A nanobody approaching this site has to reconcile two kinds of chemistry. The target, a DUF6894 family protein from an unclassified Rhizobium, presents helices and strands on which oily side chains lie among aspartates and glutamates. Covering the oily groups is generally favorable, while taking water away from the acids has a cost.

The target sequence: MSFRESHKRLMPFTFHGTADRQPSFRPLMEDKMLFYFNVRSDESFDADDEGIDLPSLEAARREATKSAREMVAELILYDQRIDGMRFEITDEKGNVLSTVPFRDVIKFD

The starting nanobody: QVQLVESGGGSVQPGESLRLSCQASGRISSLYSVAWYRQAPGKQRELVARILKNGGTEYGDSAWGRFTISRDNTRNTVYLQMTSLNVEDTAVYYCNGLEFYEGGNLYLTAYWGRGTQVTVSS

Folding the sequences together gives this model.
């Protein structure tokens, strides 16, 4: 079993699992948006073709930061440069909404 | 999921050449990088050569000037041409591949071949 299996893509929270709780006025799915997590570097571009439904750009930035930390750990083990690497978080039209540089997820101290 | 199979290892005398092949079961061009590592008995595994998706290459200190990595996307194969071999090159040579988004997941996946033995002896 690979140690990577615990880092599978997270499913966003759903609202349809709570019994007898009914929203009185709005469908629960209105609060989610589809975000794409592309990896860009000086040497390549790796597109996220699937995307993840999340409630906000802030949630998307948290997911990108968590994933970037894990990716940086692996890249370091393979003696791979990480400067210039970043997530570009986009909407479904490809507009870049936010960028998470991999170097920014590393803590010193 | 990608499987990597190495071939081309064997026994040679110092000064001779070998060409190693790493064949992938999936599209090798979709991997972020493909690399050769080697491990001699009692030593840590070390990078020999790497080729990136854009064609950029990197060589470990032990390989500089003697080895060449290349990729043939139509044959799904990465090659390591080794020249001027010496006894210190004796090791098991492993093919490694790195992939983003395997199975749609936001993480980096590493694939390893089983290795091919290279033995240089007089």
């Amino acid at each position: 079993m690979s140690f990577r299996e615990s880092h599978k893509r997270l499913m966003p929270f759903t609202f349809h699992g709570t019994a007898d709780r009914q929203p009185s006025f709005r469908p629960l799915m209105e609060d989610k948006m589809l975000f794409y997590f592309n990896v860009r570097s000086d040497e390549s571009f790796d597109a996220d073709d699937e995307g993840i439904d999340l409630p906000s750009l802030e949630a998307a930035r948290r997911e990108a930061t968590k994933s970037a930390r894990e990716m940086v750990a692996e890249l370091i083990l393979y003696d791979q440069r990480i400067d210039g690497m970043r997530f570009e978080i986009t909407d479904e039209k490809g507009n870049v909404l936010s960028t998470v540089p991999f170097r920014d997820v590393i803590k010193f101290d | 999921q990608v499987q990597l199979v190495e071939s081309g290892g064997g026994s040679v005398q110092p000064g001779e050449s070998l060409r190693l092949s790493c064949q992938a079961s999936g599209r090798i061009s979709s991997l972020y990088s493909v690399a050769w590592y080697r491990q001699a008995p009692g030593k840590q595994r070390e990078l020999v050569a790497r080729i990136l998706k854009n064609g950029g290459t990197e060589y470990g200190d032990s390989a500089w000037g003697r080895f060449t990595i290349s990729r043939d996307n139509t044959r799904n194969t990465v090659y390591l041409q080794m020249t001027s071999l010496n006894v210190e090159d004796t090791a098991v040579y492993y093919c490694n591949g790195l992939e983003f988004y395997e199975g749609g997941n936001l993480y980096l996946t590493a694939y390893w071949g089983r290795g091919t033995q290279v033995t240089v002896s007089s």

Nothing here has been measured: every structure and outcome is a computed prediction. Residues are numbered sequentially along each chain, without an antibody numbering scheme. In each round, a script makes replacements in the reference, the best design so far.

Round 1 sets E58Y and G104Q against the starting reference: predicted binding is far weaker. In the binder's CDR2 loop, E58 sits near the like charge of target D79, while G104 in CDR3 only grazes target E50. Removing a repulsion sounds helpful, but the variant has no reliable placement on the target, so its contacts cannot show which replacement does the damage.

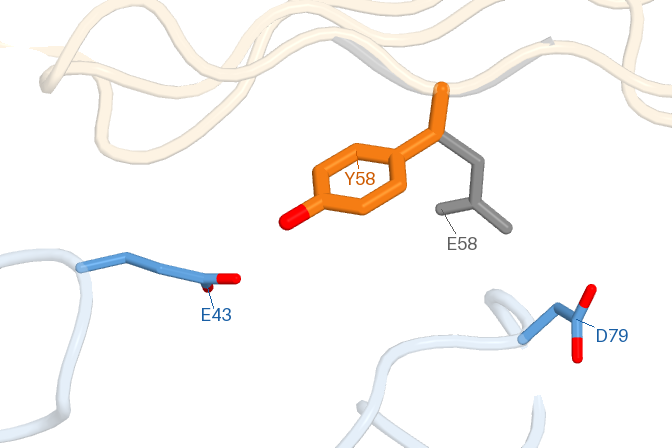
E58Y overlaid on the earlier pose, with the old side chain gray, the new one orange, and target E43 and D79 blue. Dashes in these pictures mark polar contacts in a single prediction; the text counts only contacts that most of the models share.

With Y32S and L106P in place in round 2, the binder is expected to bind far worse. Y32, in CDR1, rests against target S44, Q80 and M85. L106, in CDR3, covers target F37 and I52, and its backbone hydrogen-bonds to target S67. No dependable pose emerges. Serine removes a ring and proline constrains the backbone, so either could undo the packing.

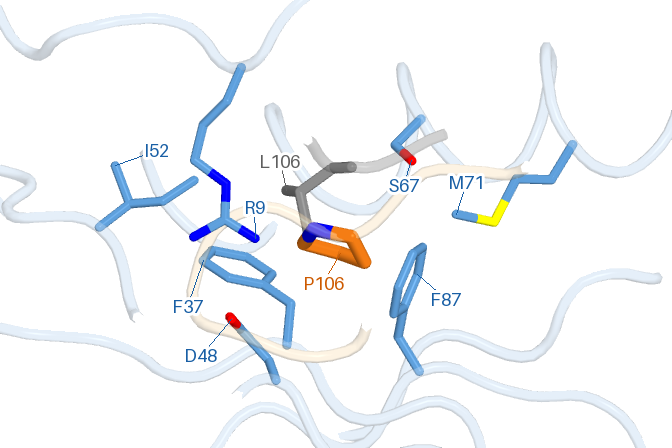
L106P overlaid on the earlier pose, near target F37, I52 and S67.

The N54Y and G104Y form, in round 3, is predicted to grip the target much less tightly. N54, in CDR2, leans on target E43 and hydrogen-bonds to its backbone, whereas G104 hardly meets the target. Two large rings may be hard to fit into these loops, though the variant's position is too uncertain to tell.

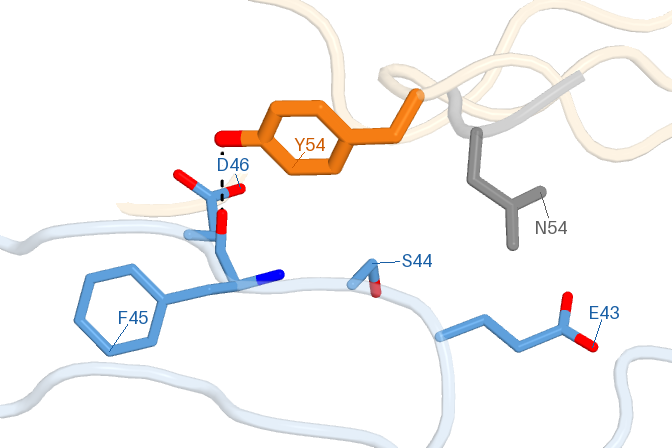
N54Y beside target E43, S44, F45 and D46.

Round 4 compares G104S and Y107F with the reference, and predicted binding is worse. Both positions are peripheral, with binder Y107 just brushing target H7, S67 and M71. The replacements are modest, yet the model no longer settles on a pose. The old contacts do not explain this loss.

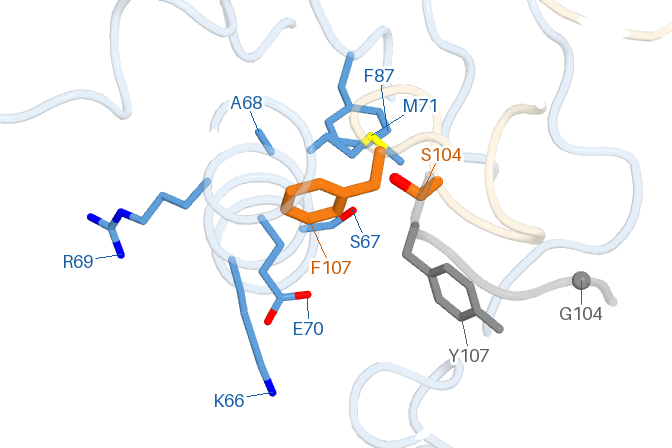
Y107F and G104S overlaid on the earlier pose, with target S67, E70 and M71.

With N54R and L106G in round 5, the binder is predicted to fall far short of the reference. Arginine might seem a natural partner for target E43, but glycine deletes the side chain covering target F37 and I52 and loosens CDR3. That is a plausible cause, although the paired change and an unresolved pose leave it open.

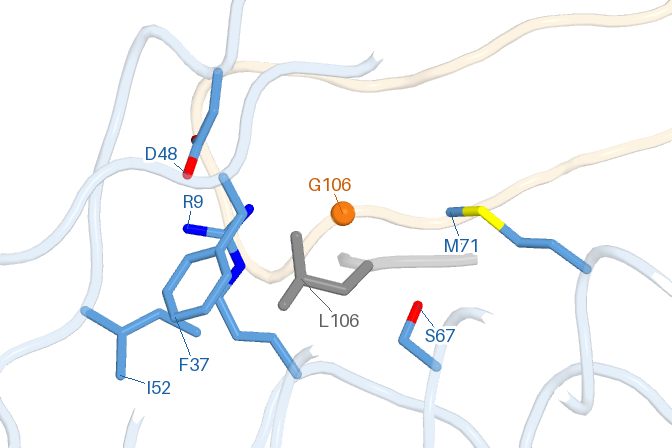
L106G overlaid on the earlier pose, facing target F37, I52 and S67.

Here is the takeaway for N54K and Y101F in round 6: predicted binding improves. The pose shifts, and K54 lies against target E43 and S44, making a backbone-to-backbone hydrogen bond with E43. Binder K53 also gains contact with target S44. In CDR3, Y101 hydrogen-bonds to the backbones of target F37, V39 and D46, whereas F101 has no consistent contact at this stage.

Lysine may suit the acidic surroundings, and phenylalanine may spare the cost of burying a hydroxyl, but neither earns separate credit. Both enter the reference.

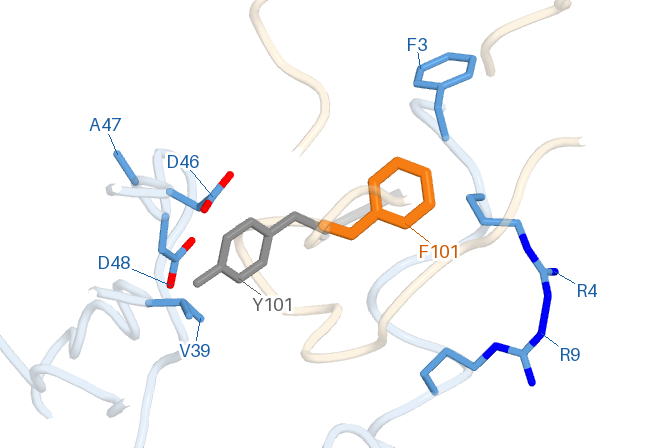
Y101F with target V39, D46, A47 and D48.

Round 7 is L108E versus the new reference: far weaker in the prediction. This CDR3 leucine lies against E74 and L75 on a target helix, and the glutamate variant finds no convincing pose. The likely trouble is lost hydrophobic packing, perhaps compounded by a negative charge beside target E74.

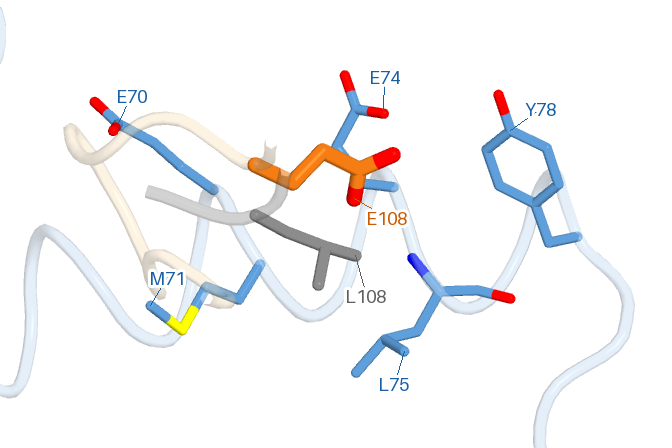
L108E overlaid on the earlier pose, next to target E74, L75 and Y78.

With L98I and G104D in round 8, the binder is expected to bind much worse. L98, in CDR3, touches target Y78 and Q80, and isoleucine moves its branch closer to the backbone. Aspartate at 104 adds an acid near target E50. Either could hurt, and the new contacts cannot be trusted enough to decide.

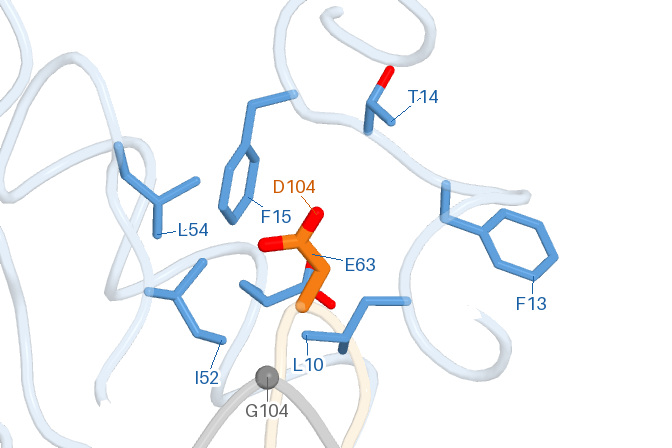
G104D overlaid on the earlier pose, with target F13, I52 and E63.

Round 9's L52E and F100R form has a far looser predicted grip. Binder L52, in CDR2, rests on target E43, while F100, in CDR3, nestles among target V39, D46, M71 and M85. The variant lacks a clear pose, plausibly because one replacement puts acid against acid and the other brings charge into a largely oily patch.

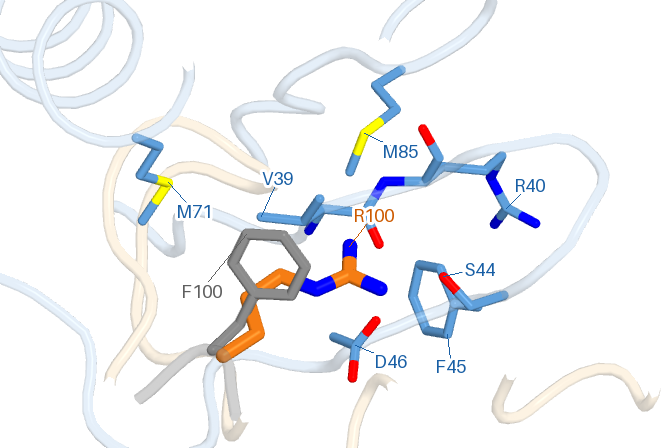
F100R overlaid on the earlier pose, among target V39, D46, M71 and M85.

Round 10 weighs G56A and L98I against the reference, and computed binding comes out worse. In CDR2, A56 turns a glancing contact with target E43 into packing, while I98 keeps target Y78 but loses Q80. The pose shifts, and binder K54 gives up its backbone bond to target E43. New packing elsewhere, including binder L106 on target F87, apparently does not compensate.

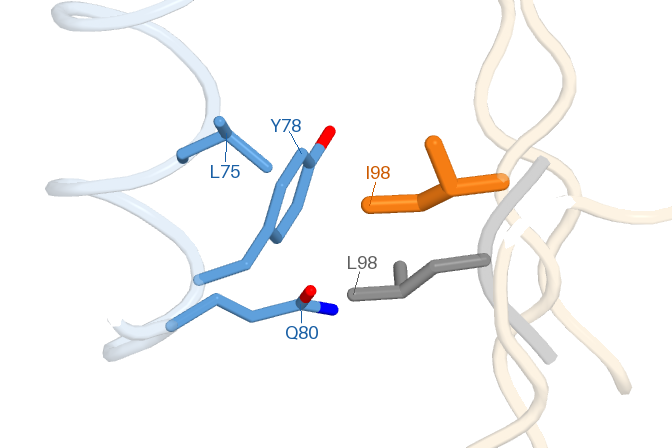
L98I beside target L75, Y78 and Q80.

With N96R and L98E in round 11, the modelled binder badly underperforms the reference. Both original CDR3 residues press against target Y78, and L98 also reaches target Q80. Charged side chains may fit poorly around that ring, though there is no trustworthy pose to confirm it.

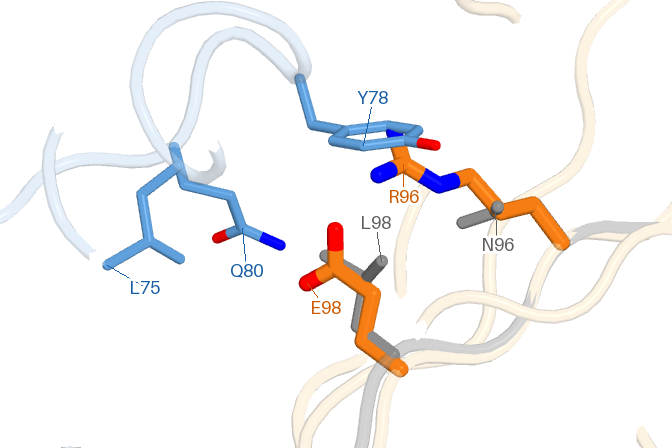
L98E and N96R overlaid on the earlier pose, near target L75, Y78 and Q80.

The takeaway for R50Q in round 12 is that predicted binding improves. R50, in CDR2, hydrogen-bonds to the backbone of target Y78 and leans on target Q80. Q50 instead hydrogen-bonds to Q80. In the binder's framework, Y37 gains a hydrogen bond to target D79 and L47 settles against the same residue, while binder Y107 packs against target H7.

Giving up a positive charge helps even near an acid, perhaps because the shorter glutamine lets its neighbors approach. R50Q is carried forward.

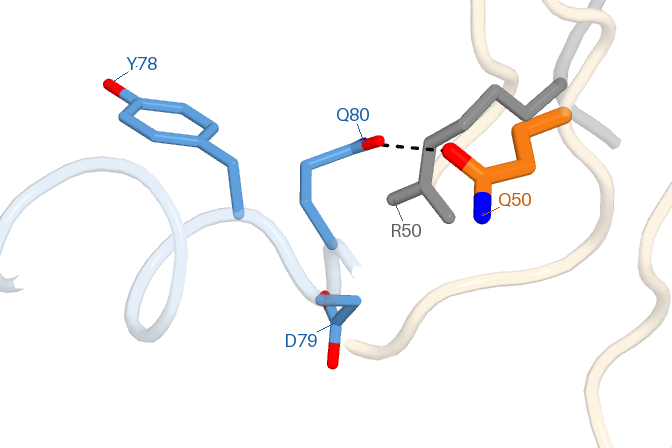
R50Q with target Y78, D79 and Q80.

Round 13 puts L106F against this reference: predicted binding is weaker. Here L106 contacts target R9, F37, I52, S67 and F87. Phenylalanine keeps F37 and I52 and adds target D48, but loses the others, along with the backbone bond to S67. Framework W112 also loses its hydrogen bond to target Y78. A rigid ring seems to fit this spot less well than leucine.

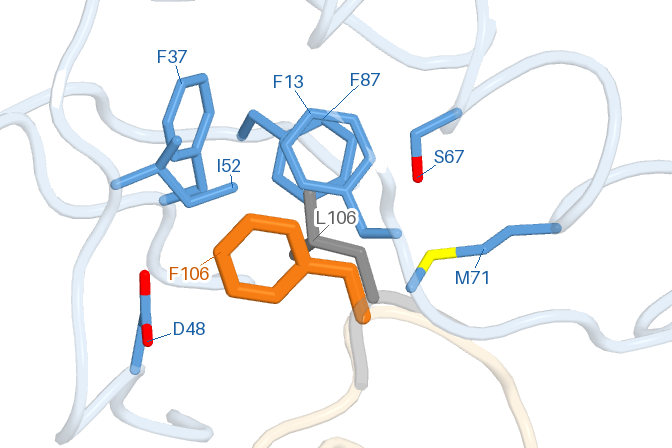
L106F among target F37, D48, I52, S67 and F87.

With G104I in place in round 14, the binder is expected to bind worse. In the current reference, the backbone of G104 hydrogen-bonds to target R9. Isoleucine lies against target I52 instead, and the pose shifts. Binder Y37 and Q50 gain contacts with target D79, but binder Y32 trades target S44 and Q80 for E43, and binder K53 leaves S44. Glycine's small size or flexibility may allow better overall seating.

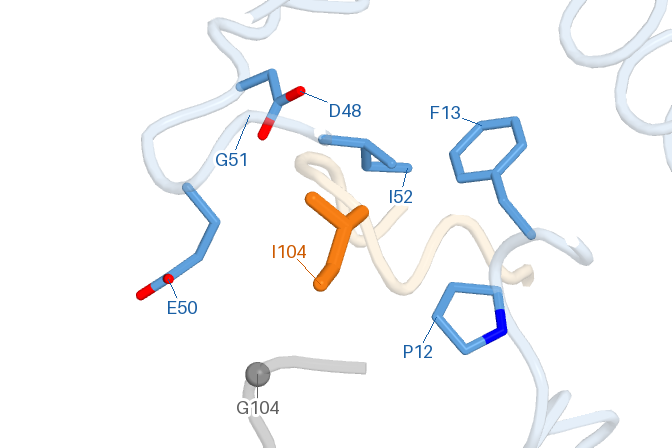
G104I near target D48, E50 and I52, with the old binder overlaid on the new pose.

The L108S form, in round 15, is predicted to hold the target far less tightly. Serine is too small and polar to reproduce leucine's packing against target E74 and L75, and no reliable pose remains. Since serine is neutral, charge repulsion is probably not the whole explanation for L108E.

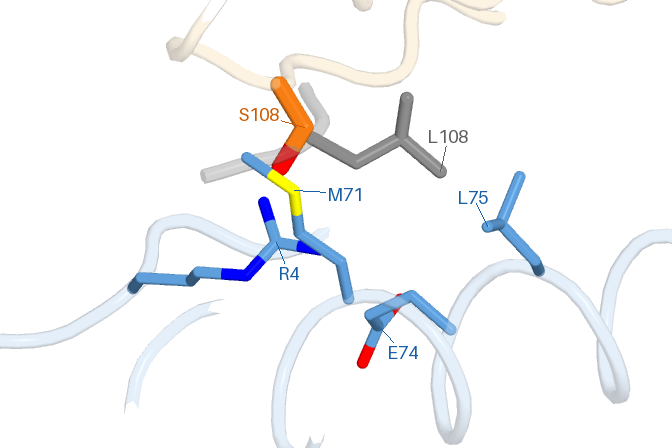
L108S overlaid on the earlier pose, beside target M71, E74 and L75.

Round 16 compares K53H and L108W with the reference, and predicted binding is far worse. K53, in CDR2, touches target S44 and forms a salt bridge with target D46, which a mostly neutral histidine would struggle to keep. Tryptophan may be too bulky against target E74 and L75. With the pose uncertain, both remain suspects.

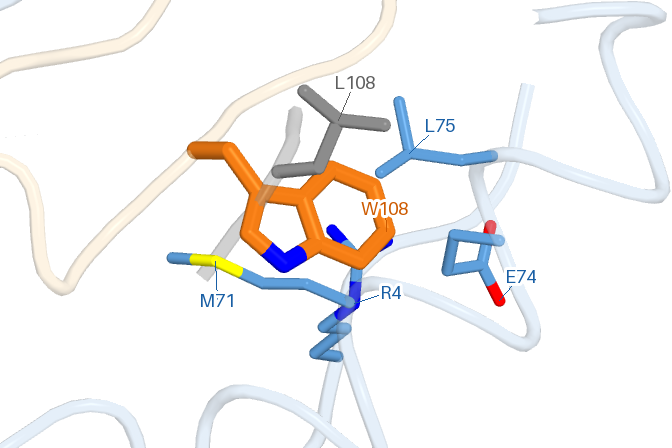
L108W overlaid on the earlier pose, with target M71, E74 and L75.

With Y32F and Y107K in round 17, the binder is predicted to outbind the reference. F32 keeps the tyrosine's contacts with target S44, Q80 and M85. Y107 lies against target R4 and H7, whereas K107 only skims target M71, and binder L106 loses its backbone bond to target S67. The contacts do not explain the gain, though shedding a hydroxyl or adding positive charge near an acidic surface might contribute. Both replacements are kept.

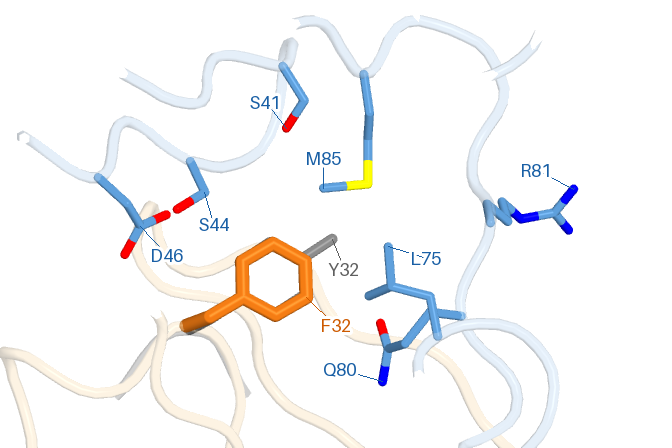
Y32F among target S44, Q80 and M85.

For F101Y and L106F in round 18, the takeaway is that predicted binding deteriorates sharply. By now F101 packs against target V39, D46, A47 and D48. Tyrosine hydrogen-bonds to the backbones of target F37 and D46 but loses V39. F106 keeps target F37, leaves I52 and S67 for F3 and D48, and makes a backbone bond to F3. L106F alone is a milder setback in round 13, which suggests that tyrosine adds a cost, although the references differ.

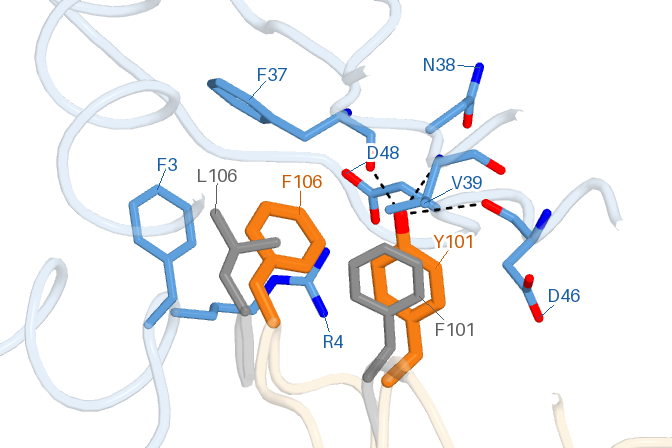
L106F and F101Y with target F3, F37, V39, D46 and D48.

The best design is the one from round 17. It carries Y32F, R50Q, N54K, Y101F and Y107K, has a confidently modelled interface, and is predicted to bind far better than the start.

Its sequence: QVQLVESGGGSVQPGESLRLSCQASGRISSLFSVAWYRQAPGKQRELVAQILKKGGTEYGDSAWGRFTISRDNTRNTVYLQMTSLNVEDTAVYYCNGLEFFEGGNLKLTAYWGRGTQVTVSS

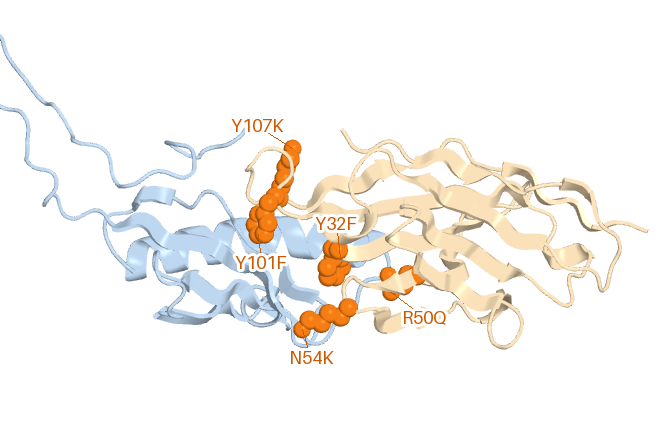
The whole final complex, with the target pale blue, the binder pale orange, and side chains that differ from the start as orange spheres.

What does this target want? The predictions favor hydrophobic side chains of the appropriate shape at the heart of the interface. Binder F32 and F100 both meet target M85, and F100 and F101 both cover target V39 and D46. Leucine is preferred at 106, against target F37 and I52, and at 108, against target E74 and L75. Those leucines have the most direct support, since single replacements weaken predicted binding at each. Binder Y37, N96, L98, A110 and W112 together surround target Y78.

Around this core, the predictions favor well-placed polar groups: glutamine at 50 to hydrogen-bond with target Q80, lysine at 53 to pair with target D46, and lysine at 54 along target E43 and S44, though the lysines are never tested alone. They also favor keeping glycine at 104, where every variant tried loses ground.

The changes to avoid, on these predictions, are polar residues at 108, a ring at 106 and, with less certainty about individual blame, charges at packing positions 52, 96, 98 and 100. Extra hydrogen bonds are a poor guide on their own, since designs here can give them up and still improve in predicted binding.